# Tuning a nanobody against the UPF0102 protein DB32_004213

The target is the UPF0102 protein DB32_004213 from Myxococcota: MLAMRTRAETGSEAEALVAAKLASQGFAILGRNVRVGRLELDVIARRGSMIVVCEVRARSSARIAEPVESIDRAKIARIRRATAQWLTTAGLGGVSVRFDAASVVFDQDPPRIEYYEEAF

The starting binder is a 116-residue nanobody: QVQLQESGGGLVQAGGSLRLSCVASGRISSSDIMVWFRQAPGKERKFVAAIVRSYTEYAESVKGRFTISRDNAKNTVHLQMNSLKPEDTAVYYCHSFSVVTNKTYWGKGTQVTVSS

This is the structural model for those sequences.
């Protein structure tokens, strides 16, 4: 039953769902799985002068309460630096950046999205 | 490389219907997000509807009147617009992010004008 979905498929679907949620809030989708050096930025979106970079986690179940996992500080620093590099390469000036996180739980249809603005 | 082309816009009386199409040329996947936005003169571009895989999202102002759908065989996304209102008057843009090319794309837009 639950073994039908691979980790890669779940991760790809989670990112797609988060992108759709951001689009529903008026953001144009600028990137998914954007490689900057060795780091991949999960979802990048823009509304007006605001750029959102959203880290996405896929979870297969939430029936048992688990501690909310935080993104470690070293990864946060890399994400922020990768974002700055990406903005330079894309020629995007005059923007503000918001770093969000989302957890997509595949325990129902449609999956639940737990979305955290300014998560880091 | 992907190119998006909208069609199906026009002039229609309030209460009428239109069906917009967005045809993608090039490599697209069912995992690509396809979005309709609309923009009235002098206003910000606003979300209308999105589809990715089997999931759809709608702006509250169009729920129950508009239906987004995808025809993967024809690389086409449709927006069926029923019970049109003058407030729906705008240029409608097709937007996508392609997981194959890792790039974002916009169509040039199609005008929808709803007269009272």
């Amino acid at each position: 039953m639950l073994a039908m979905r691979t980790r890669a498929e779940t991760g790809s679907e989670a990112e797609a769902l988060v992108a759709a949620k951001l689009a529903s809030q008026g953001f144009a989708i600028l990137g998914r799985n954007v490689r900057v050096g060795r780091l991949e930025l999960d979802v990048i979106a823009r509304r007006g002068s605001m750029i959102v970079v959203c880290e996405v986690r896929a979870r297969s179940s939430a029936r048992i309460a688990e501690p909310v996992e935080s993104i470690d500080r070293a990864k946060i620093a890399r994400i922020r630096r990768a974002t700055a590099q990406w903005l330079t390469t894309a020629g995007l000036g005059g923007v503000s950046v918001r770093f969000d996180a989302a957890s997509v739980v595949f325990d129902q249809d449609p999956p639940r999205i737990e979305y955290y603005e300014e998560a880091f | 490389q992907v190119q998006l082309q909208e069609s199906g816009g026009g002039l229609v009386q309030a209460g009428g219907s239109l069906r917009l199409s967005c045809v993608a040329s090039g490599r697209i996947s069912s995992s690509d997000i396809m979005v309709w936005f609309r923009q009235a003169p002098g206003k910000e571009r606003k979300f209308v509807a999105a589809i990715v895989r089997s999931y759809t999202e709608y702006a509250e102002s169009v729920k129950g009147r508009f239906t987004i759908s995808r025809d993967n065989a024809k690389n086409t996304v449709h927006l069926q617009m029923n019970s049109l209102k003058p407030e729906d008057t705008a240029v409608y843009y097709c937007h996508s992010f392609s997981v194959v090319t890792n790039k974002t794309y916009w169509g040039k837009g199609t005008q929808v004008t709803v007269s009272s």

Numbering runs sequentially along each chain, without an antibody scheme. All structures and binding effects here come from prediction, and none from laboratory measurement.

The site spans a target helix (S12 to S24), a strand region (A28 to V34) and nearby loops. The nanobody's CDR2 loop meets the helix around E13 and A16, while binder residues I33, V35 and F47 cover its small side chains A19, A20, A23 and S24. CDR3 lies along the strand, and the binder's framework adds F37 against target G26 and W106 against target A28.

Each step mutates the working design, the best sequence so far.

## Step 1: T104N

Swapping threonine for asparagine in CDR3 reduces predicted binding. T104 hydrogen-bonds to the backbone of target I29. Asparagine is also polar, but may not reproduce that geometry. The variant cannot be placed reliably, and T104 stays.

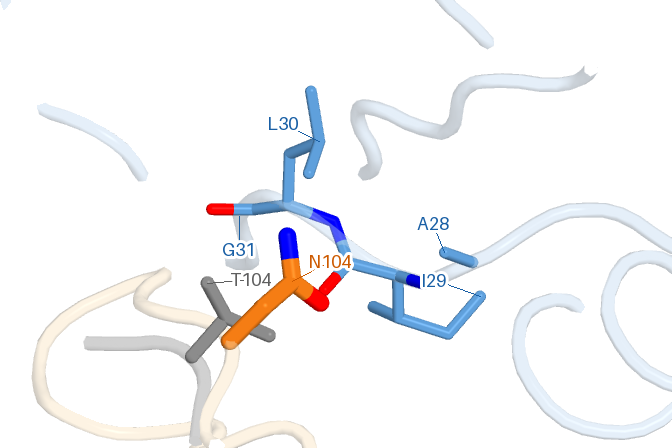
T104N overlaid on the earlier pose, with the old side chain gray, the new one orange and target A28, I29, L30 and G31 blue. The close-ups each come from a single predicted structure, whose polar contacts are dashed; only those that persist from model to model count as bonds in the text.

## Step 2: Y55D

This CDR2 mutation comes out far behind in the prediction. Y55 hydrogen-bonds to target E13 and rests against E13, L17, P110 and P111. The variant's binding mode is uncertain, but aspartate probably gives up that packing while bringing a negative charge near a glutamate.

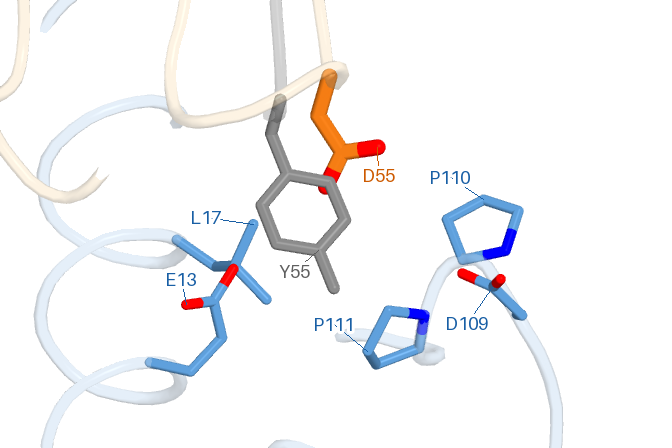
Y55D with target E13, L17, D109, P110 and P111.

## Step 3: V52L

Computed binding drops sharply with leucine at this CDR2 position. V52 sits against A16 on the target helix. No dependable complex emerges, though one plausible reading is that the longer side chain crowds a close fit.

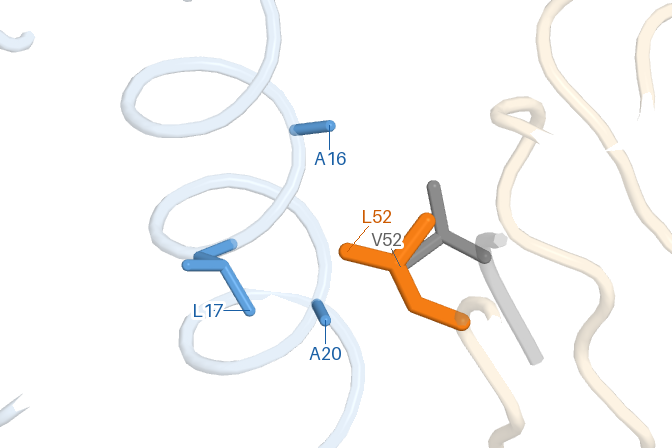
V52L beside target A16, L17 and A20.

## Step 4: N102V

Valine at this CDR3 position underperforms in silico. N102 only grazes target R32 and V34, and the variant's placement is unresolved, so the contacts do not explain the loss.

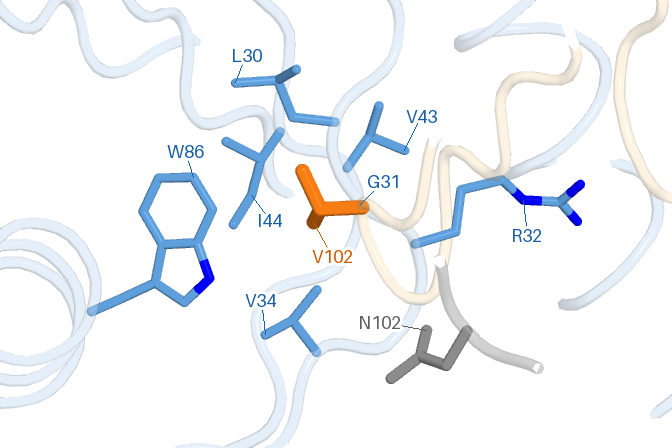
N102V overlaid on the earlier pose, near target L30, G31, R32 and V34.

## Step 5: E57D

Shortening this CDR2 side chain by one carbon lowers computed binding. E57 makes only faint contact with target A20 and S24, and aspartate keeps its charge. Without a trustworthy model of the variant, the cause remains open.

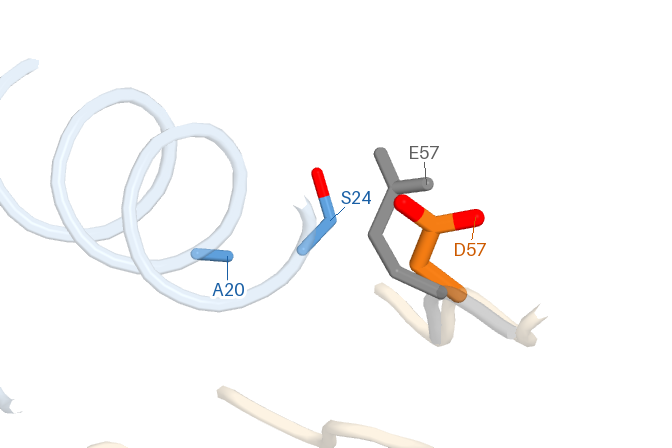
E57D with target A20 and S24.

## Step 6: F97W

The modelled interface deteriorates with tryptophan here in CDR3. F97 lies across target I29, L30, G31 and R32. A double ring may be too bulky for that spot, although the prediction does not settle where it goes.

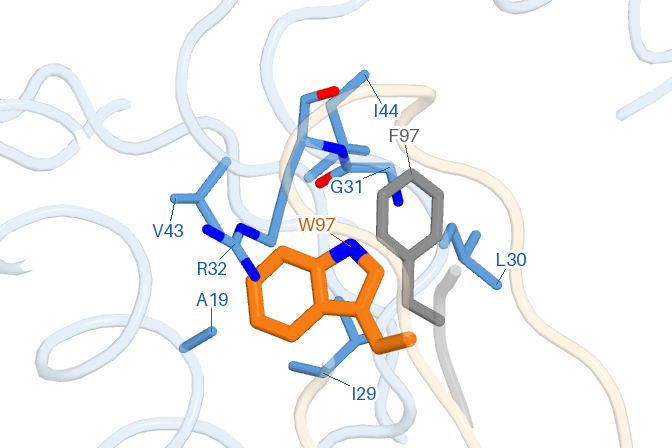
F97W superimposed on the earlier pose, with target residues including I29, L30, G31 and R32.

## Step 7: H95Y

Tyrosine at this CDR3 position comes out behind in the prediction. H95 touches target A28 and hydrogen-bonds to the backbone of I29. The new contacts are uncertain, but tyrosine's hydroxyl may reach too far to make the same bond.

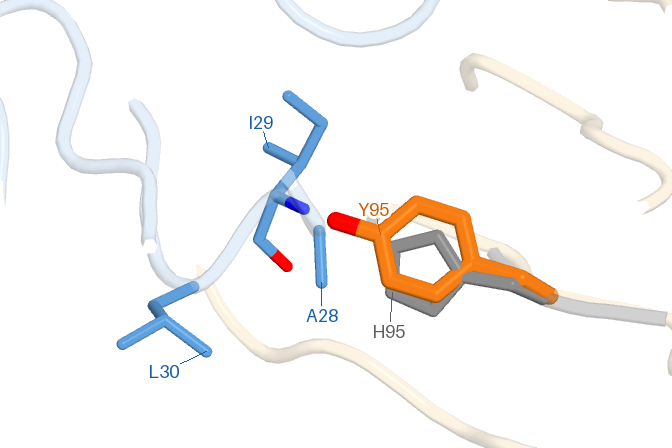
H95Y laid onto the earlier pose, beside target A28, I29 and L30.

## Step 8: N102I

Predicted binding is greatly reduced. The slight contact of N102 with target R32 and V34 offers little explanation, and the variant has no well-defined placement. Since valine also loses, this position may disfavor branched, nonpolar side chains.

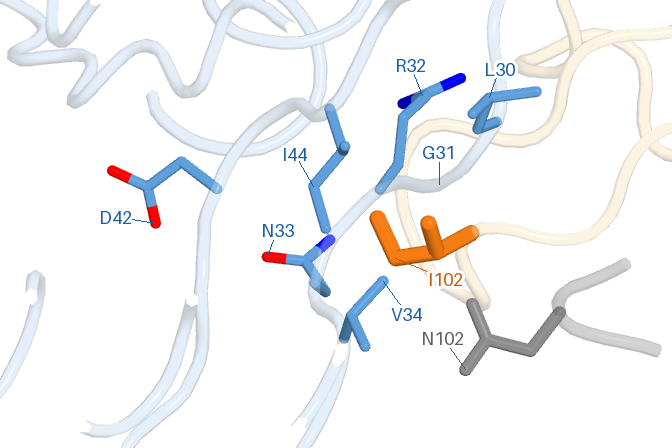
N102I overlaid on the earlier pose, with target residues including R32, N33 and V34.

## Step 9: F97L

The leucine variant underperforms in silico. It removes the ring that covers target I29 through R32, and no reliable arrangement is found for it. With larger and smaller replacements both behind, phenylalanine's size and flat shape seem to suit the strand.

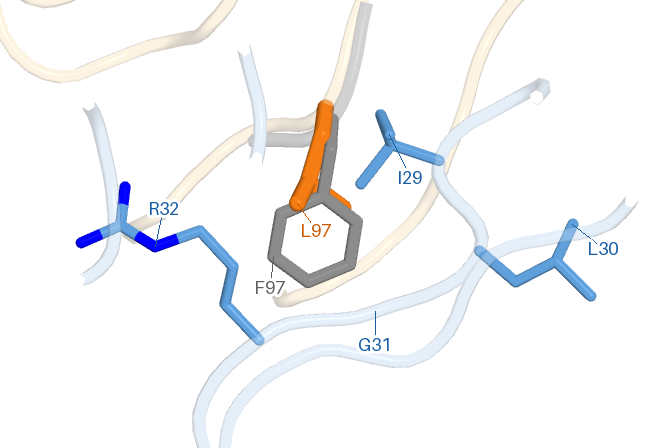
F97L against target I29, L30, G31 and R32.

## Step 10: V52Y

Computed binding goes down, though less than with leucine. What replaces valine's contact with target A16 is unclear. Both substitutions suggest limited room, but size alone cannot explain why the larger tyrosine costs less.

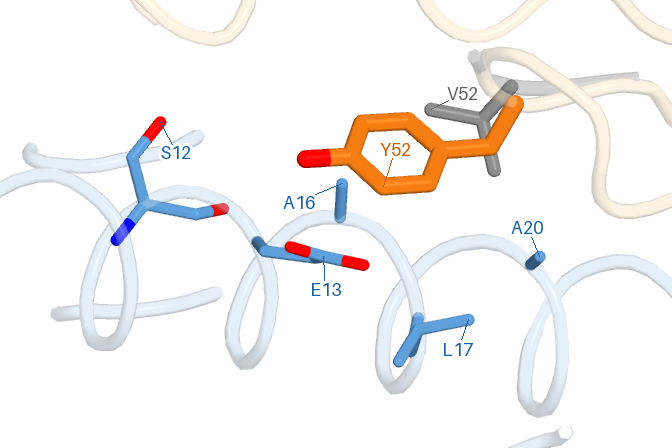
V52Y superimposed on the earlier pose, along target S12, E13, A16, L17 and A20.

## Step 11: T104L

The modelled interface deteriorates severely, leaving no credible bound structure. Leucine's side chain cannot make threonine's hydrogen bond to the target I29 backbone. Together with T104N, this suggests that a small, precisely placed hydroxyl matters. The working design is still the starting sequence.

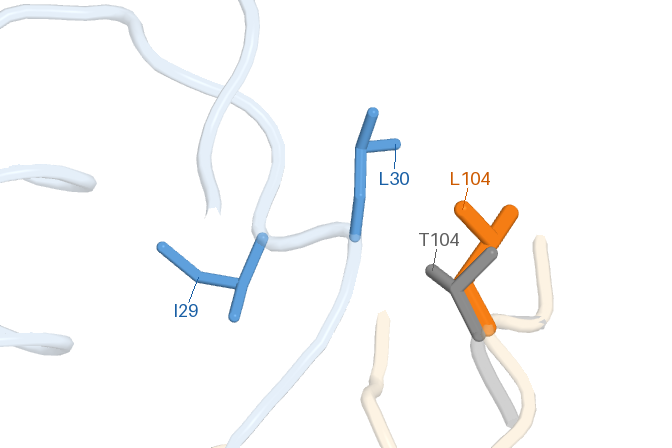
T104L next to target I29 and L30.

## Step 12: R53Y

Tyrosine at this CDR2 position outperforms the working design in silico by a wide margin. R53 hydrogen-bonds to target S12 and leans on E13. Y53 keeps both interactions and also covers target A16, while binder Y55 gains a hydrogen bond to target R5.

The rigid ring probably fits the helix surface better than a flexible arginine, and removing a positive charge may make it easier for target R5 to approach. R53Y joins the working design.

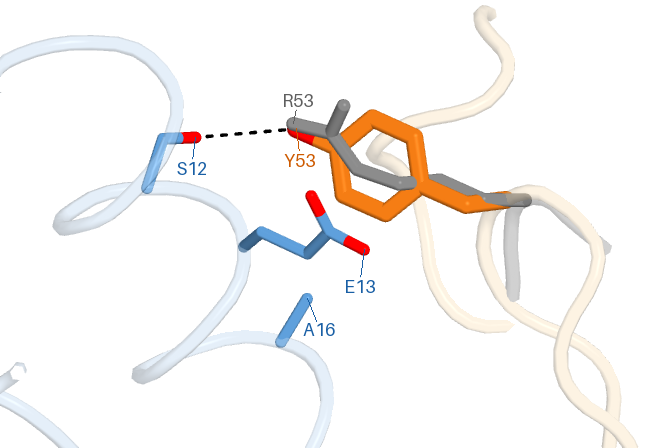
R53Y with target S12, E13 and A16.

## Step 13: Y55I

Isoleucine comes out far behind the updated working design in the prediction. Y55 now hydrogen-bonds to target R5 and E13 and nestles against E13, L17, P110 and P111. I55 retains only the L17 contact. Binder E57 settles against target A20, which apparently does not compensate.

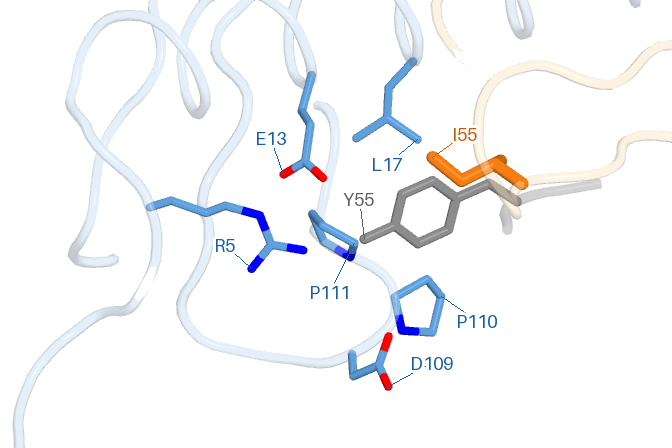
Y55I among target R5, E13, L17, P110 and P111.

## Step 14: Y55N

Computed binding falls steeply. N55 also reaches only target L17, and binder Y53 loses its hydrogen bond to target S12. Acidic, nonpolar and neutral polar replacements all lose heavily, which suggests that position 55 needs both a broad ring and the hydroxyl at its tip.

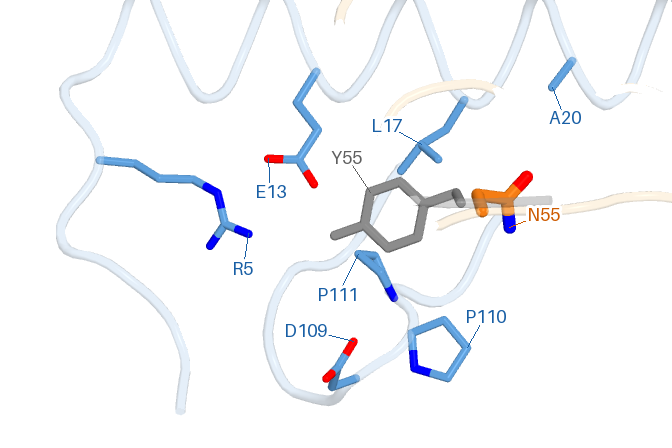
Y55N with target residues including R5, E13, L17 and A20.

## Step 15: H95W

Tryptophan strongly reduces predicted binding. In the working design, H95 lies against target A28 and I29 and bonds to the I29 backbone. The variant cannot be positioned with confidence, but its larger ring may push CDR3 away from the strand.

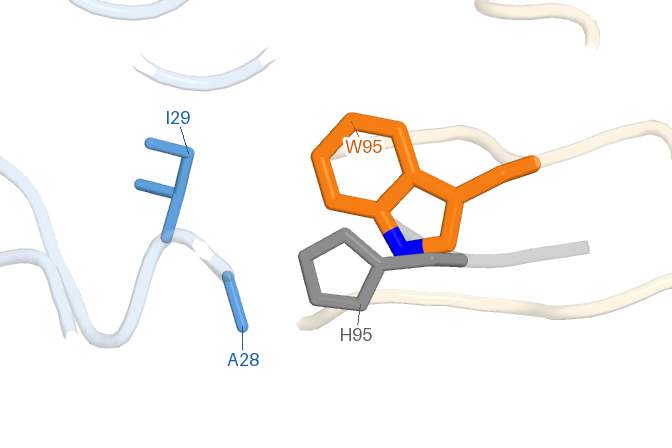
H95W beside target A28 and I29.

## Step 16: H95I

This variant underperforms badly in silico. Its bound geometry is undetermined, but isoleucine has no side-chain group to replace histidine's bond to the target I29 backbone. Taken with tyrosine and tryptophan, the result points to a need for a compact polar ring.

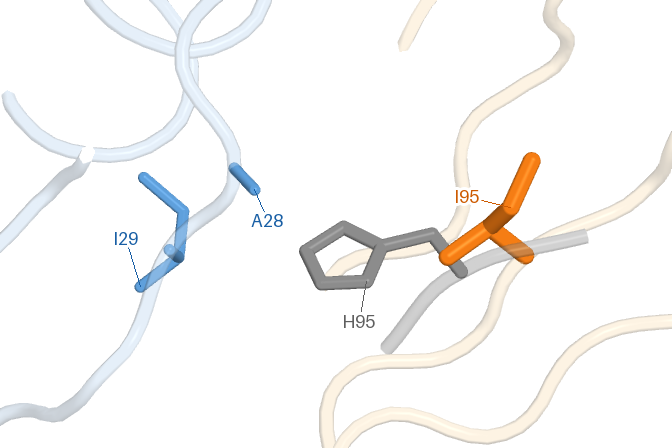
H95I beside target A28 and I29.

## Step 17: N102Q

With glutamine, the modelled interface improves. Where N102 merely brushes target R32 and V34, Q102 hydrogen-bonds to the R32 backbone, and binder V99 now rests against R32 too. The extra carbon probably brings the amide within reach, for a bond that valine and isoleucine side chains cannot make. N102Q is kept.

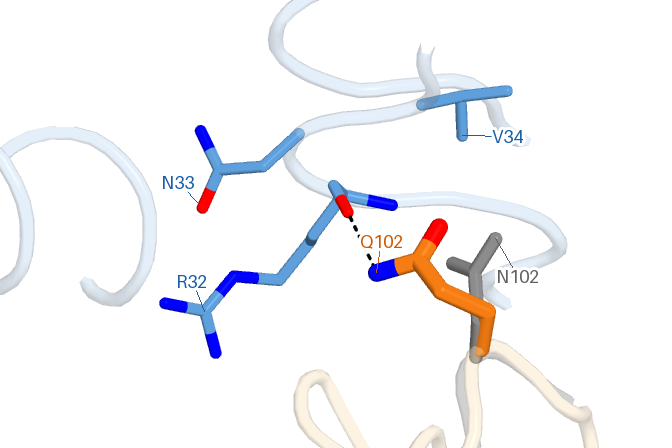
N102Q with target R32, N33 and V34.

## The resulting design: R53Y/N102Q

The best design overall carries R53Y/N102Q. It comes out far ahead of the start in the prediction, with a confidently modelled interface.

Its sequence is: QVQLQESGGGLVQAGGSLRLSCVASGRISSSDIMVWFRQAPGKERKFVAAIVYSYTEYAESVKGRFTISRDNAKNTVHLQMNSLKPEDTAVYYCHSFSVVTQKTYWGKGTQVTVSS

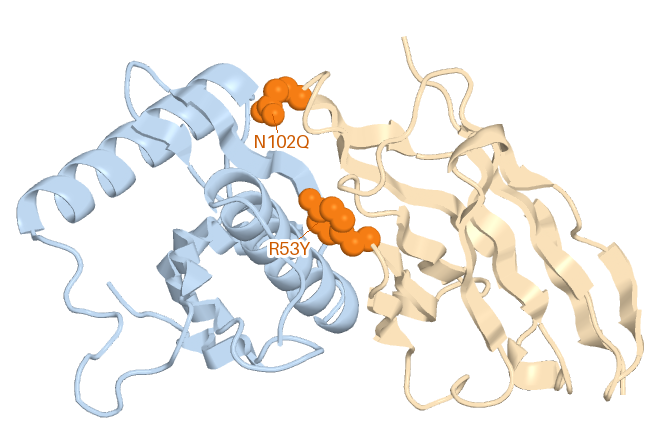
The whole complex, with the target pale blue, the binder pale orange and the R53Y/N102Q side chains as orange spheres.

## What this target wants from a binder

Along the target helix, the predictions favor tyrosines at binder positions 53 and 55, each combining ring packing with hydrogen bonding. Y53 engages target S12, E13 and A16, while Y55 spans R5, E13, L17, P110 and P111. Next to them, a small valine at binder position 52 suits target A16.

Along the strand, they favor polar side chains of the right length to bond with the target backbone: binder H95 and T104 for I29, and binder Q102 for R32. Binder F97 supplies a flat ring over the same stretch. Binder S31, I33, V35, F37, F47 and W106 also contact the target, but are never varied, so their preferences are untested.

The predictions argue against enlarging V52, removing the ring of Y55, shortening E57, resizing F97, replacing H95 or T104, and putting branched nonpolar residues at 102. Both predicted gains come from side chains that preserve the established interactions and reach a little more of the target.